# Reshaping a nanobody against a PepSY domain-containing protein

The starting design is a 122-residue nanobody that meets its target, a PepSY domain-containing protein from Pseudomonadota, with all three CDR loops and part of its framework. Every binding effect described here is a prediction drawn from computed structures, not a measurement.

Target sequence: MKKIQSILMVSMLLGTISVPAMADNDERIYRENRNQYITHDKAREIAIESVGGGYVKHDDVDFEYNRQYGAHFEVEVHGQDGREYEIKIDAKTGKVLYKHQDQ

Starting nanobody: QVQLVESGGGLVQAGGSLRLSCAASGSIGSIDDVGWYRQAPGKQRELVAVIIGGKTTQYADSVEGRSTISSDNAKNTVYLQLSSLKPEDTAVYYCNAVENRPRKSEKSPFYWGQGTQVTVSS

The two are predicted to dock like this:
């Protein structure tokens, strides 16, 4: 006749409330203008193709909005060749704005 | 500091199977992606398989359907199971591990193992 399940529900609720991080503003811009931008999945595909294959490190595709590049995606790729690449992709057009081989 | 040690390579007949192991040691708590590359004589190194973020797997087309990457977190070891081996699979196989980055603007540290030779005879 007990009752232990109630405690878990409270923990789950409290664990979901967090203060937005700095990157949350960029993600809000993405969501509010989503019809103008390519998807994160499309940006992943473009980044991998731009270096001839590989995988996106941490499965991280970051939308950013700034003065230098406007609306763009930041992607790190561990290339098929084992080298490291930093890629910036225009969020509206999918054009590769920047590609640098780090190592 | 992370060290990676590959094992399980050797000579195997075409059509056979082999399980490669990548044992990780050191400060491994931040390792996020672990994968296998291979390099055949006279060729560029190529990705074979990877576990990304500890959950998402990706395979090269050349081994799709005949390889499985997996992990044993209790042993800090990642495995690559290869089956239906072909002479073209002959290569040195390397383990690679990538640390999670502390901040979005920082590069992720990464590590390579010494490699283990796989030789497939016809």
């Amino acid at each position: 006749m007990k009752k232990i399940q109630s405690i878990l529900m409270v923990s789950m609720l409290l664990g979901t409330i967090s203060v937005p991080a700095m990157a949350d503003n960029d993600e809000r811009i993405y969501r509010e203008n989503r019809n103008q931008y390519i998807t994160h999945d499309k940006a992943r595909e473009i980044a991998i193709e731009s270096v001839g294959g590989g995988y996106v490190k941490h499965d991280d595709v970051d939308f950013e909005y700034n003065r230098q590049y406007g609306a763009h995606f930041e992607v790190e790729v561990h290339g098929q060749d084992g080298r490291e690449y930093e890629i910036k992709i225009d969020a509206k057009t999918g054009k590769v704005l920047y590609k640098h081989q780090d190592q | 500091q992370v060290q990676l040690v590959e094992s399980g390579g050797g000579l195997v007949q075409a059509g056979g199977s082999l399980r490669l192991s990548c044992a990780a040691s050191g400060s491994i708590g931040s390792i996020d992606d672990v994968g296998w590359y291979r390099q055949a004589p006279g060729k560029q190194r190529e990705l074979v398989a990877v576990i990304i973020g500890g959950k998402t797997t990706q395979y090269a087309d050349s081994v799709e359907g005949r390889s499985t990457i997996s992990s044993d977190n209790a042993k800090n070891t990642v495995y690559l199971q290869l089956s239906s081996l072909k002479p073209e699979d002959t290569a040195v196989y390397y383990c690679n591990a990538v640390e999670n980055r502390p901040r979005k603007s920082e590069k992720s540290p990464f590590y390579w193992g010494q490699g283990t030779q796989v030789t497939v005879s016809s």

Numbering runs sequentially along each chain, without an antibody scheme. The binder's CDR1 and CDR2 gather around target Y55 and H58, while its framework covers target H78 to G82. CDR3 crosses target K57 and H58 and extends basic side chains toward an acidic surface that includes D60, D62, E76, E86 and D102. Substitutions are always in the binder, and the residues they contact belong to the target.

## Mutant 1

We begin with V to M at position 98, where the CDR3 valine rests against target K57 and H58. The mutant scores far below the starting design. It has no reliable docked model, so I can only suspect that the longer side chain fits poorly.

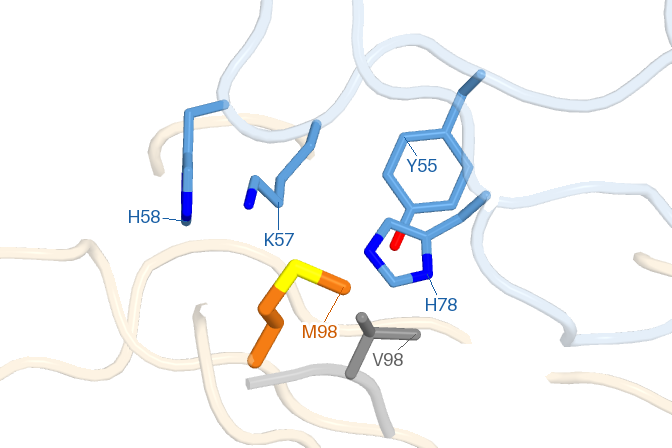
V to M at position 98 near target K57 and H58, with the old side chain gray, the new one orange and target residues blue. Only one of the repeated predictions is pictured each time, with dashes for its possible hydrogen bonds; some don't hold up in repeat predictions, and the text doesn't count them.

## Mutant 2

Here V to Q at position 98 accompanies N to L at position 100, both original residues touching target H58. The pair is predicted to bind more weakly than the start. Q98 hydrogen-bonds to target H78 and E84, L100 finds no lasting partner, and the binder shifts. The new bonds may not repay the lost packing.

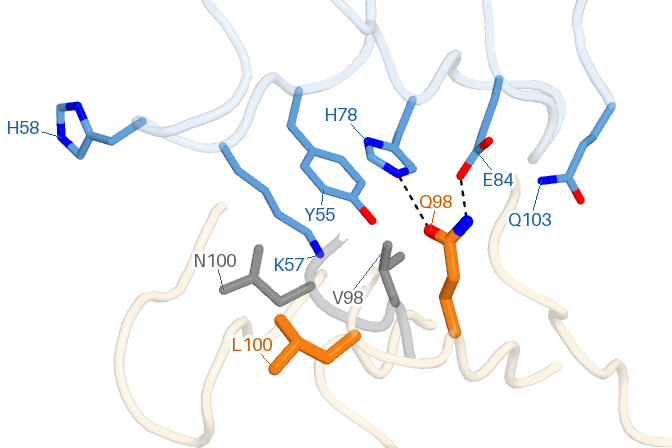
V to Q at position 98 and N to L at position 100, with target K57, H58, H78 and E84.

## Mutant 3

This mutant combines I to N at position 52 with F to N at position 110. The CDR2 isoleucine lies against target Y55, H58 and D59, and the CDR3 phenylalanine against E84. It comes out far behind the start in the prediction. No dependable pose emerges, and losing either hydrophobic side chain could be responsible.

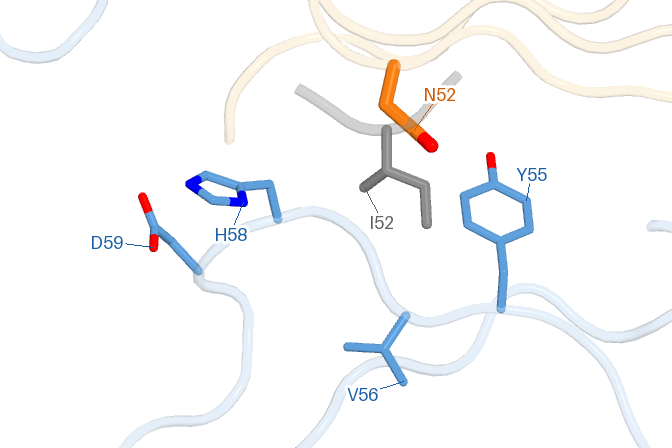
I to N at position 52, with target Y55, H58 and D59.

## Mutant 4

Next come V to I at position 98 and S to Q at position 108. Both old residues engage target K57 and H58, the serine through hydrogen bonds. The result is far inferior to the start by the score. Crowding is plausible, since both side chains grow, but the placement is too uncertain to tell.

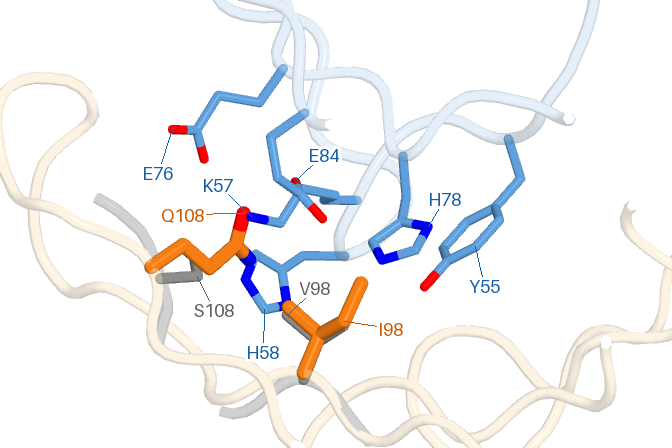
V to I at position 98 and S to Q at position 108, laid onto the earlier pose beside target K57, H58 and H78.

## Mutant 5

The substitution is E to L at position 99, a CDR3 residue that bonds to target H58 through its backbone. It is expected to enhance affinity over the start and becomes the running best. L99 only grazes H58, so contacts do not explain the gain. Shedding negative charge near an acidic target might contribute.

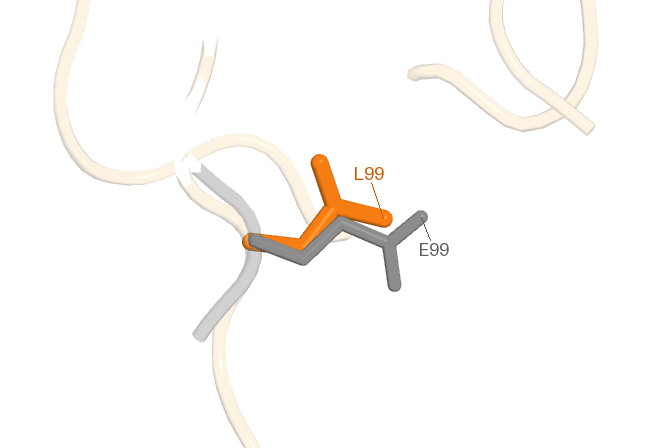
E to L at position 99, with no target residue close enough to draw.

## Mutant 6

I to A at position 52 shortens the side chain beside target Y55, while K to Y at position 107 replaces a lysine salt-bridged to D102. Together they score below the running best. Y107 spreads over target E76, E84, E86 and D102 and hydrogen-bonds to E86, but A52 loses steady contact. The missing charge or the missing packing could be the cost.

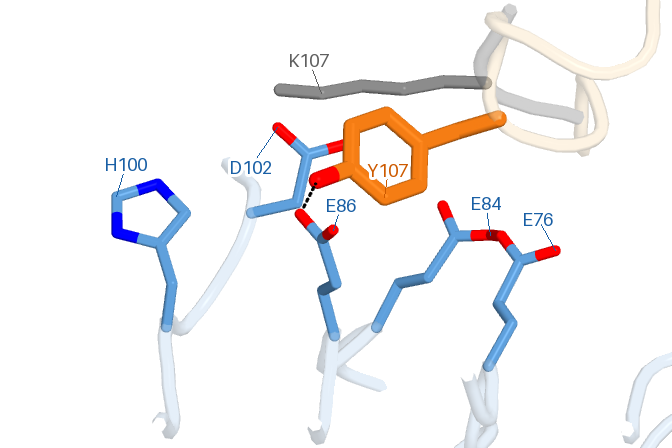
K to Y at position 107, among target E76, E84, E86 and D102.

## Mutant 7

Now D to A at position 33 joins F to R at position 110. The CDR1 aspartate touches target Y55 and bonds to the H58 backbone, and the phenylalanine leans on E84. This mutant is predicted to bind more tightly, and both substitutions enter the running best. A33 nestles against target Y55 and K57, while R110 lies along H78 and bonds to the G82 backbone. Both make the binder more positive, which probably suits this surface, though neither can be credited alone.

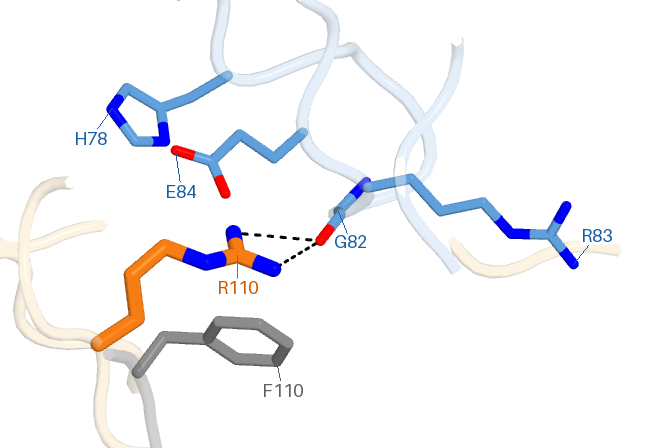
F to R at position 110, with target H78, G82 and E84.

## Mutant 8

S to H at position 108 replaces a serine that now hydrogen-bonds to target K57 and D60 and, through its backbone, to E76. The substitution is expected to reduce affinity. H108 keeps a bond to D60 and touches K57 and H78, but the other bonds go, and binder A33 and V98 lose contact with target K57. This site appears to need a small polar residue.

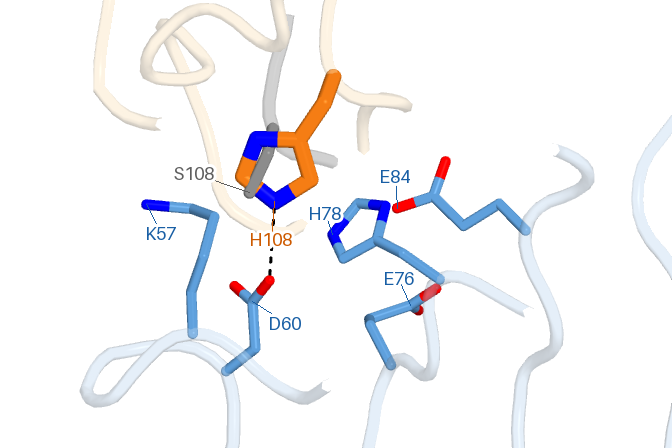
S to H at position 108, with target K57, D60, E76 and H78.

## Mutant 9

The substitutions are D to N at position 32 and N to T at position 100. The aspartate touches target K57 near the like-charged D59, and the asparagine only brushes those residues. The mutant scores about level with the running best, which stays. N32 still meets K57 and T100 remains marginal, so relieving that repulsion seems to matter little.

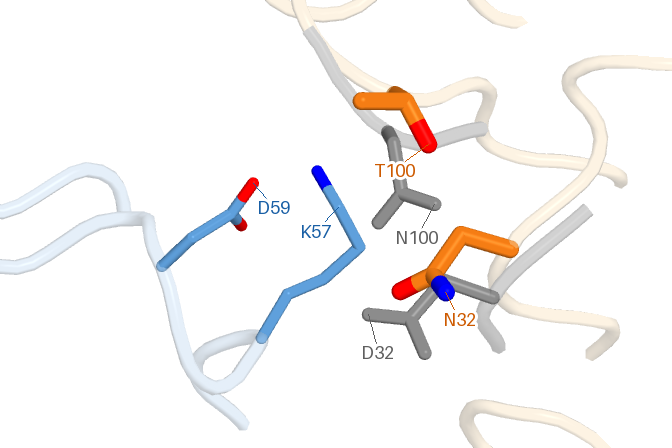
D to N at position 32 and N to T at position 100, near target K57 and D59.

## Mutant 10

D to E at position 32 lengthens the acid beside target K57, and S to E at position 108 replaces the serine bonded to K57, D60 and E76. The prediction puts this pair far behind the running best. The binder shifts, with E32 still against K57. E108 forms a salt bridge with K57 but also approaches target D60 and E84, where repulsion may outweigh it.

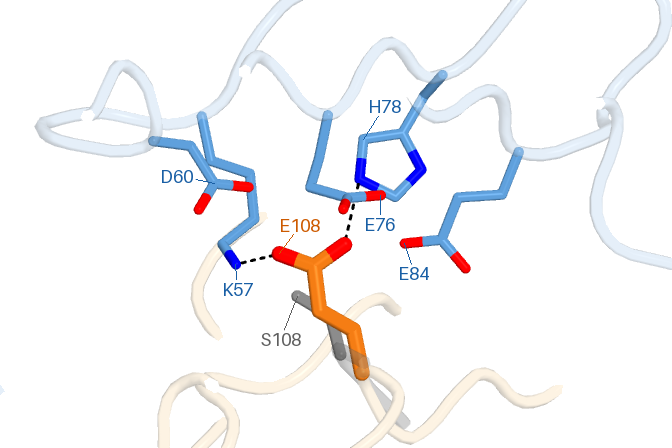
S to E at position 108, with the old binder laid onto the new pose near target K57, D60 and E84.

## Mutant 11

K to H at position 107 exchanges a lysine salt-bridged to target E86 and D102. Predicted binding is essentially unchanged, and the lysine is kept. H107 touches E84 and hydrogen-bonds to D102, suggesting that a polar contact can stand in for the charge.

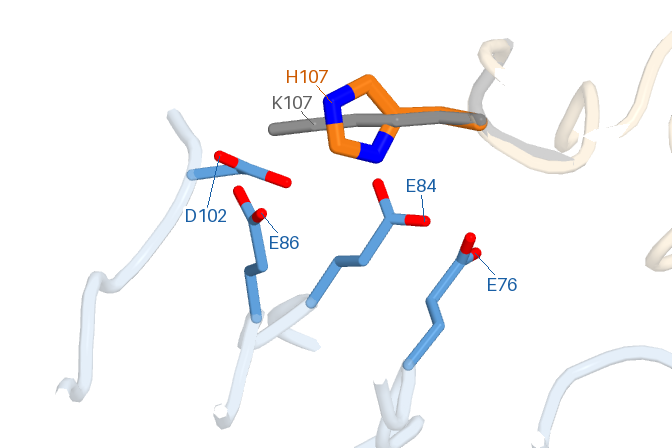
K to H at position 107, with the old binder laid onto the new pose near target E84, E86 and D102.

## Mutant 12

A to I at position 33 enlarges the residue against target Y55 and K57, and S to Q at position 108 again replaces the serine bonded to K57, D60 and E76. The combination scores far below the running best. In a shifted pose, I33 also reaches target H78, while Q108 trades the serine's network for a backbone bond to Q103. Extra bulk probably displaces the binder.

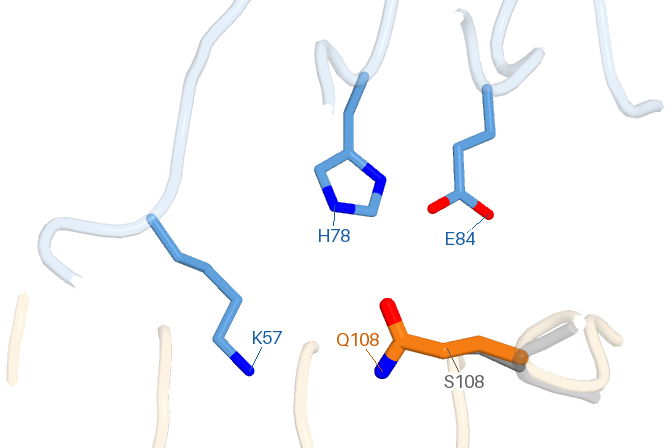
S to Q at position 108, with the old binder laid onto the new pose near target K57, H78 and E84.

## Mutant 13

L to E at position 99 restores the original residue where leucine now makes a backbone bond to target K57. The two designs are about equal by the score, and leucine stays. Glutamate makes the same bond, so leucine's earlier advantage seems to depend on context, and a simple charge explanation falls short.

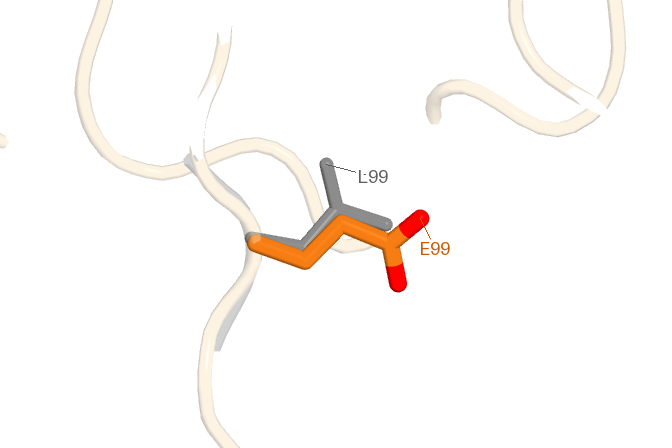
L to E at position 99, with no target residue within drawing range.

## Mutant 14

Q to S at position 58 shortens a CDR2 side chain bonded to the backbone of target G54. Expected affinity hardly moves, and the running best stands. S58 loses that bond and only skims target I7, L8 and M9, so the bond looks dispensable.

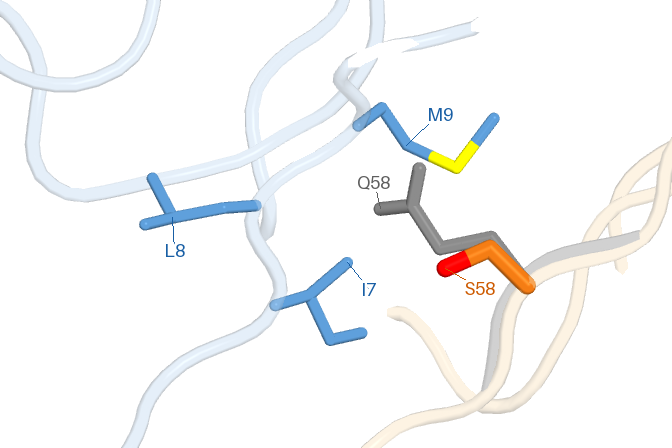
Q to S at position 58, with the old binder laid onto the new pose near target I7, L8 and M9.

## Mutant 15

R to K at position 101 comes with S to Y at position 108. The arginine bonds to target D59 and forms salt bridges with D60 and D62, while the serine holds K57, D60 and E76. Much weaker binding is predicted. K101 turns to E76, and Y108 lies across K57, D60, H78 and E84 as binder A33 and L99 lose contacts with target K57. Given mutant 8, I suspect the ring.

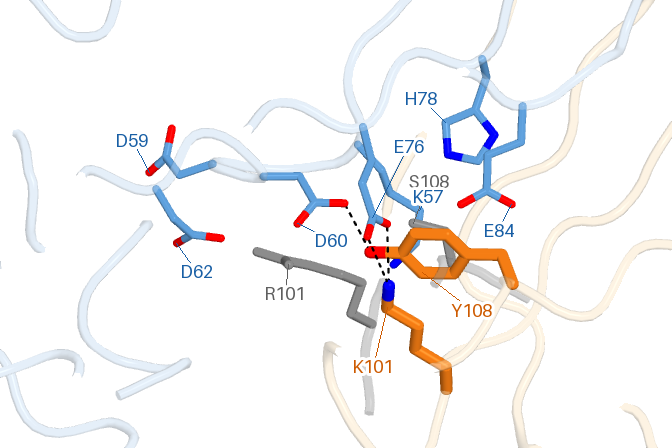
R to K at position 101 and S to Y at position 108, with target K57, D60, D62 and E76.

## Mutant 16

This time R to K at position 101, replacing the arginine paired with target D60 and D62, accompanies N to K at position 100, at the fringe of K57 and D59. The mutant is superior by the score and becomes the running best. K101 keeps a backbone bond to D59, lies along D60 and salt-bridges to E76, and binder R110 gains a salt bridge with target E84. K100 makes little contact but may add longer-range attraction. The credit cannot be divided, though the result strengthens the case against tyrosine in mutant 15.

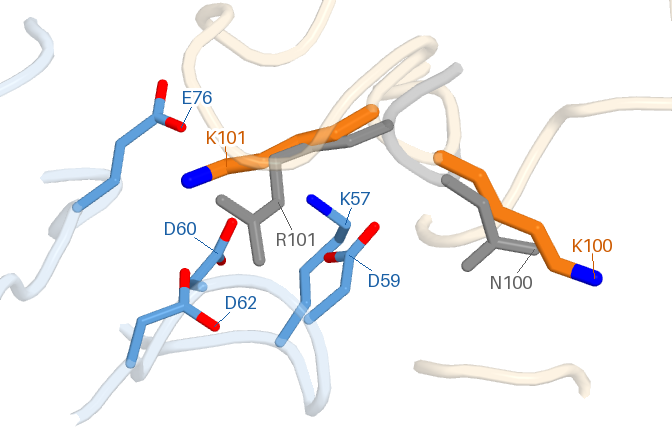
N to K at position 100 and R to K at position 101, with target D59, D60 and E76.

## Mutant 17

K to R at position 101 replaces the lysine paired with target E76, and S to N at position 108 replaces the serine bonded to K57, D60 and E76. The pair comes out behind the running best in the prediction. R101 returns to D60 and D62, and N108 merely touches H78. Even modest growth at 108 may break its network, although the arginine could share the blame.

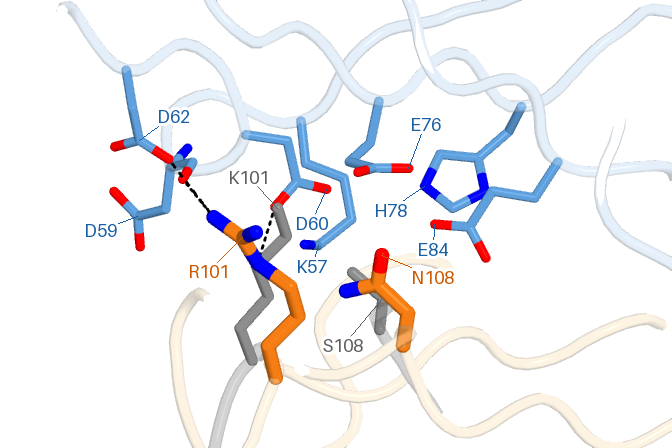
K to R at position 101 and S to N at position 108, with target D60, D62, E76 and H78.

## Mutant 18

A to L at position 33 alters the contact with target Y55 and K57, and R to F at position 110 removes the arginine bonded to G82 and E84. A large reduction in affinity is expected. The model finds no trustworthy pose, leaving crowding at 33 and lost charge at 110 as conjectures.

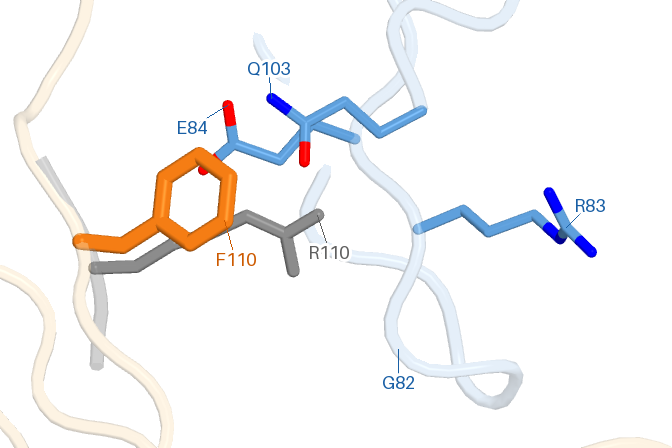
R to F at position 110, with target G82, R83 and E84.

## Mutant 19

V to I at position 98 enlarges the residue against target K57, and K to S at position 107 removes the salt bridge with D102. This mutant is inferior to the running best by the score. I98 also reaches target H78 and S107 hydrogen-bonds to E84 and D102, but binder A33 loses contact with target Y55. Since histidine is tolerated at 107, bulk at 98 is a reasonable, unproven suspect.

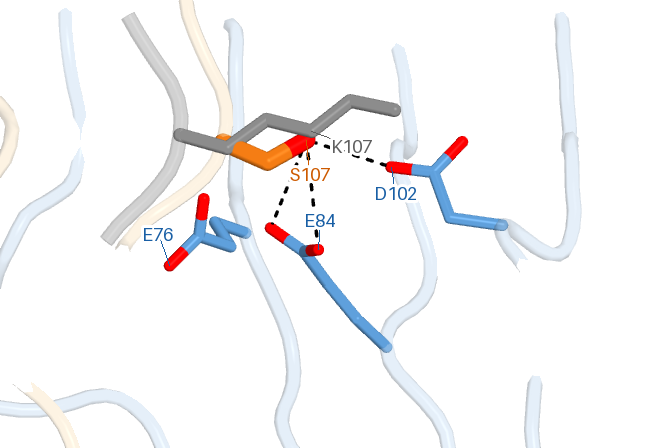
K to S at position 107, with target E76, E84 and D102.

## The final design and what the target wants

The overall best is mutant 16, which carries A33, L99, K100, K101 and R110. It scores far above the start, and its interface is modeled with confidence.

Final nanobody: QVQLVESGGGLVQAGGSLRLSCAASGSIGSIDAVGWYRQAPGKQRELVAVIIGGKTTQYADSVEGRSTISSDNAKNTVYLQLSSLKPEDTAVYYCNAVLKKPRKSEKSPRYWGQGTQVTVSS

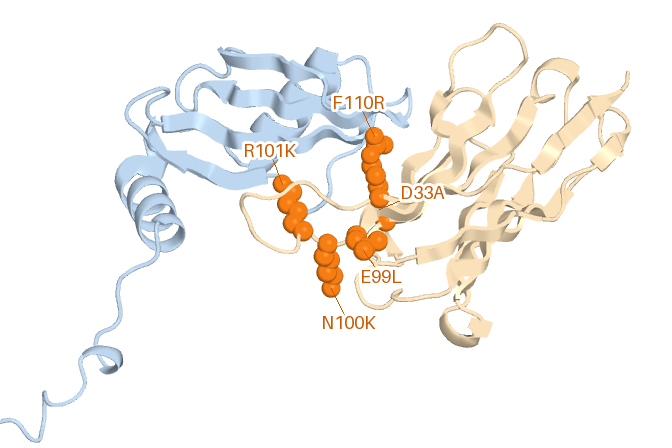
The whole final complex, with the target pale blue, the binder pale orange and side chains that differ from the start as orange spheres.

The predictions favor compact residues around target Y55 and K57: alanine at binder position 33 and valine at 98, with V50 and I52 covering the tyrosine. The clearest preference is serine at 108, hydrogen-bonded to target K57, D60 and E76. Every mutant that enlarges it scores lower, although only histidine is tested alone.

Around that center, the predictions favor positive charge facing the target's acids, with binder K101 at target E76, binder R110 at target E84, and lysine or histidine at 107 beside target D102. The framework residues Y37, Q44, L47 and W112 hold target G79 to G82, though their importance is untested. Binder positions 32, 58, 99 and 100 appear more forgiving.

The changes to avoid, on these predictions, are added bulk at 33, 98 or 108, an acid at 108, and probably the loss of hydrophobic surface at 52. Larger side chains often gain contacts here and still score lower, so fit and charge seem better guides than contact alone.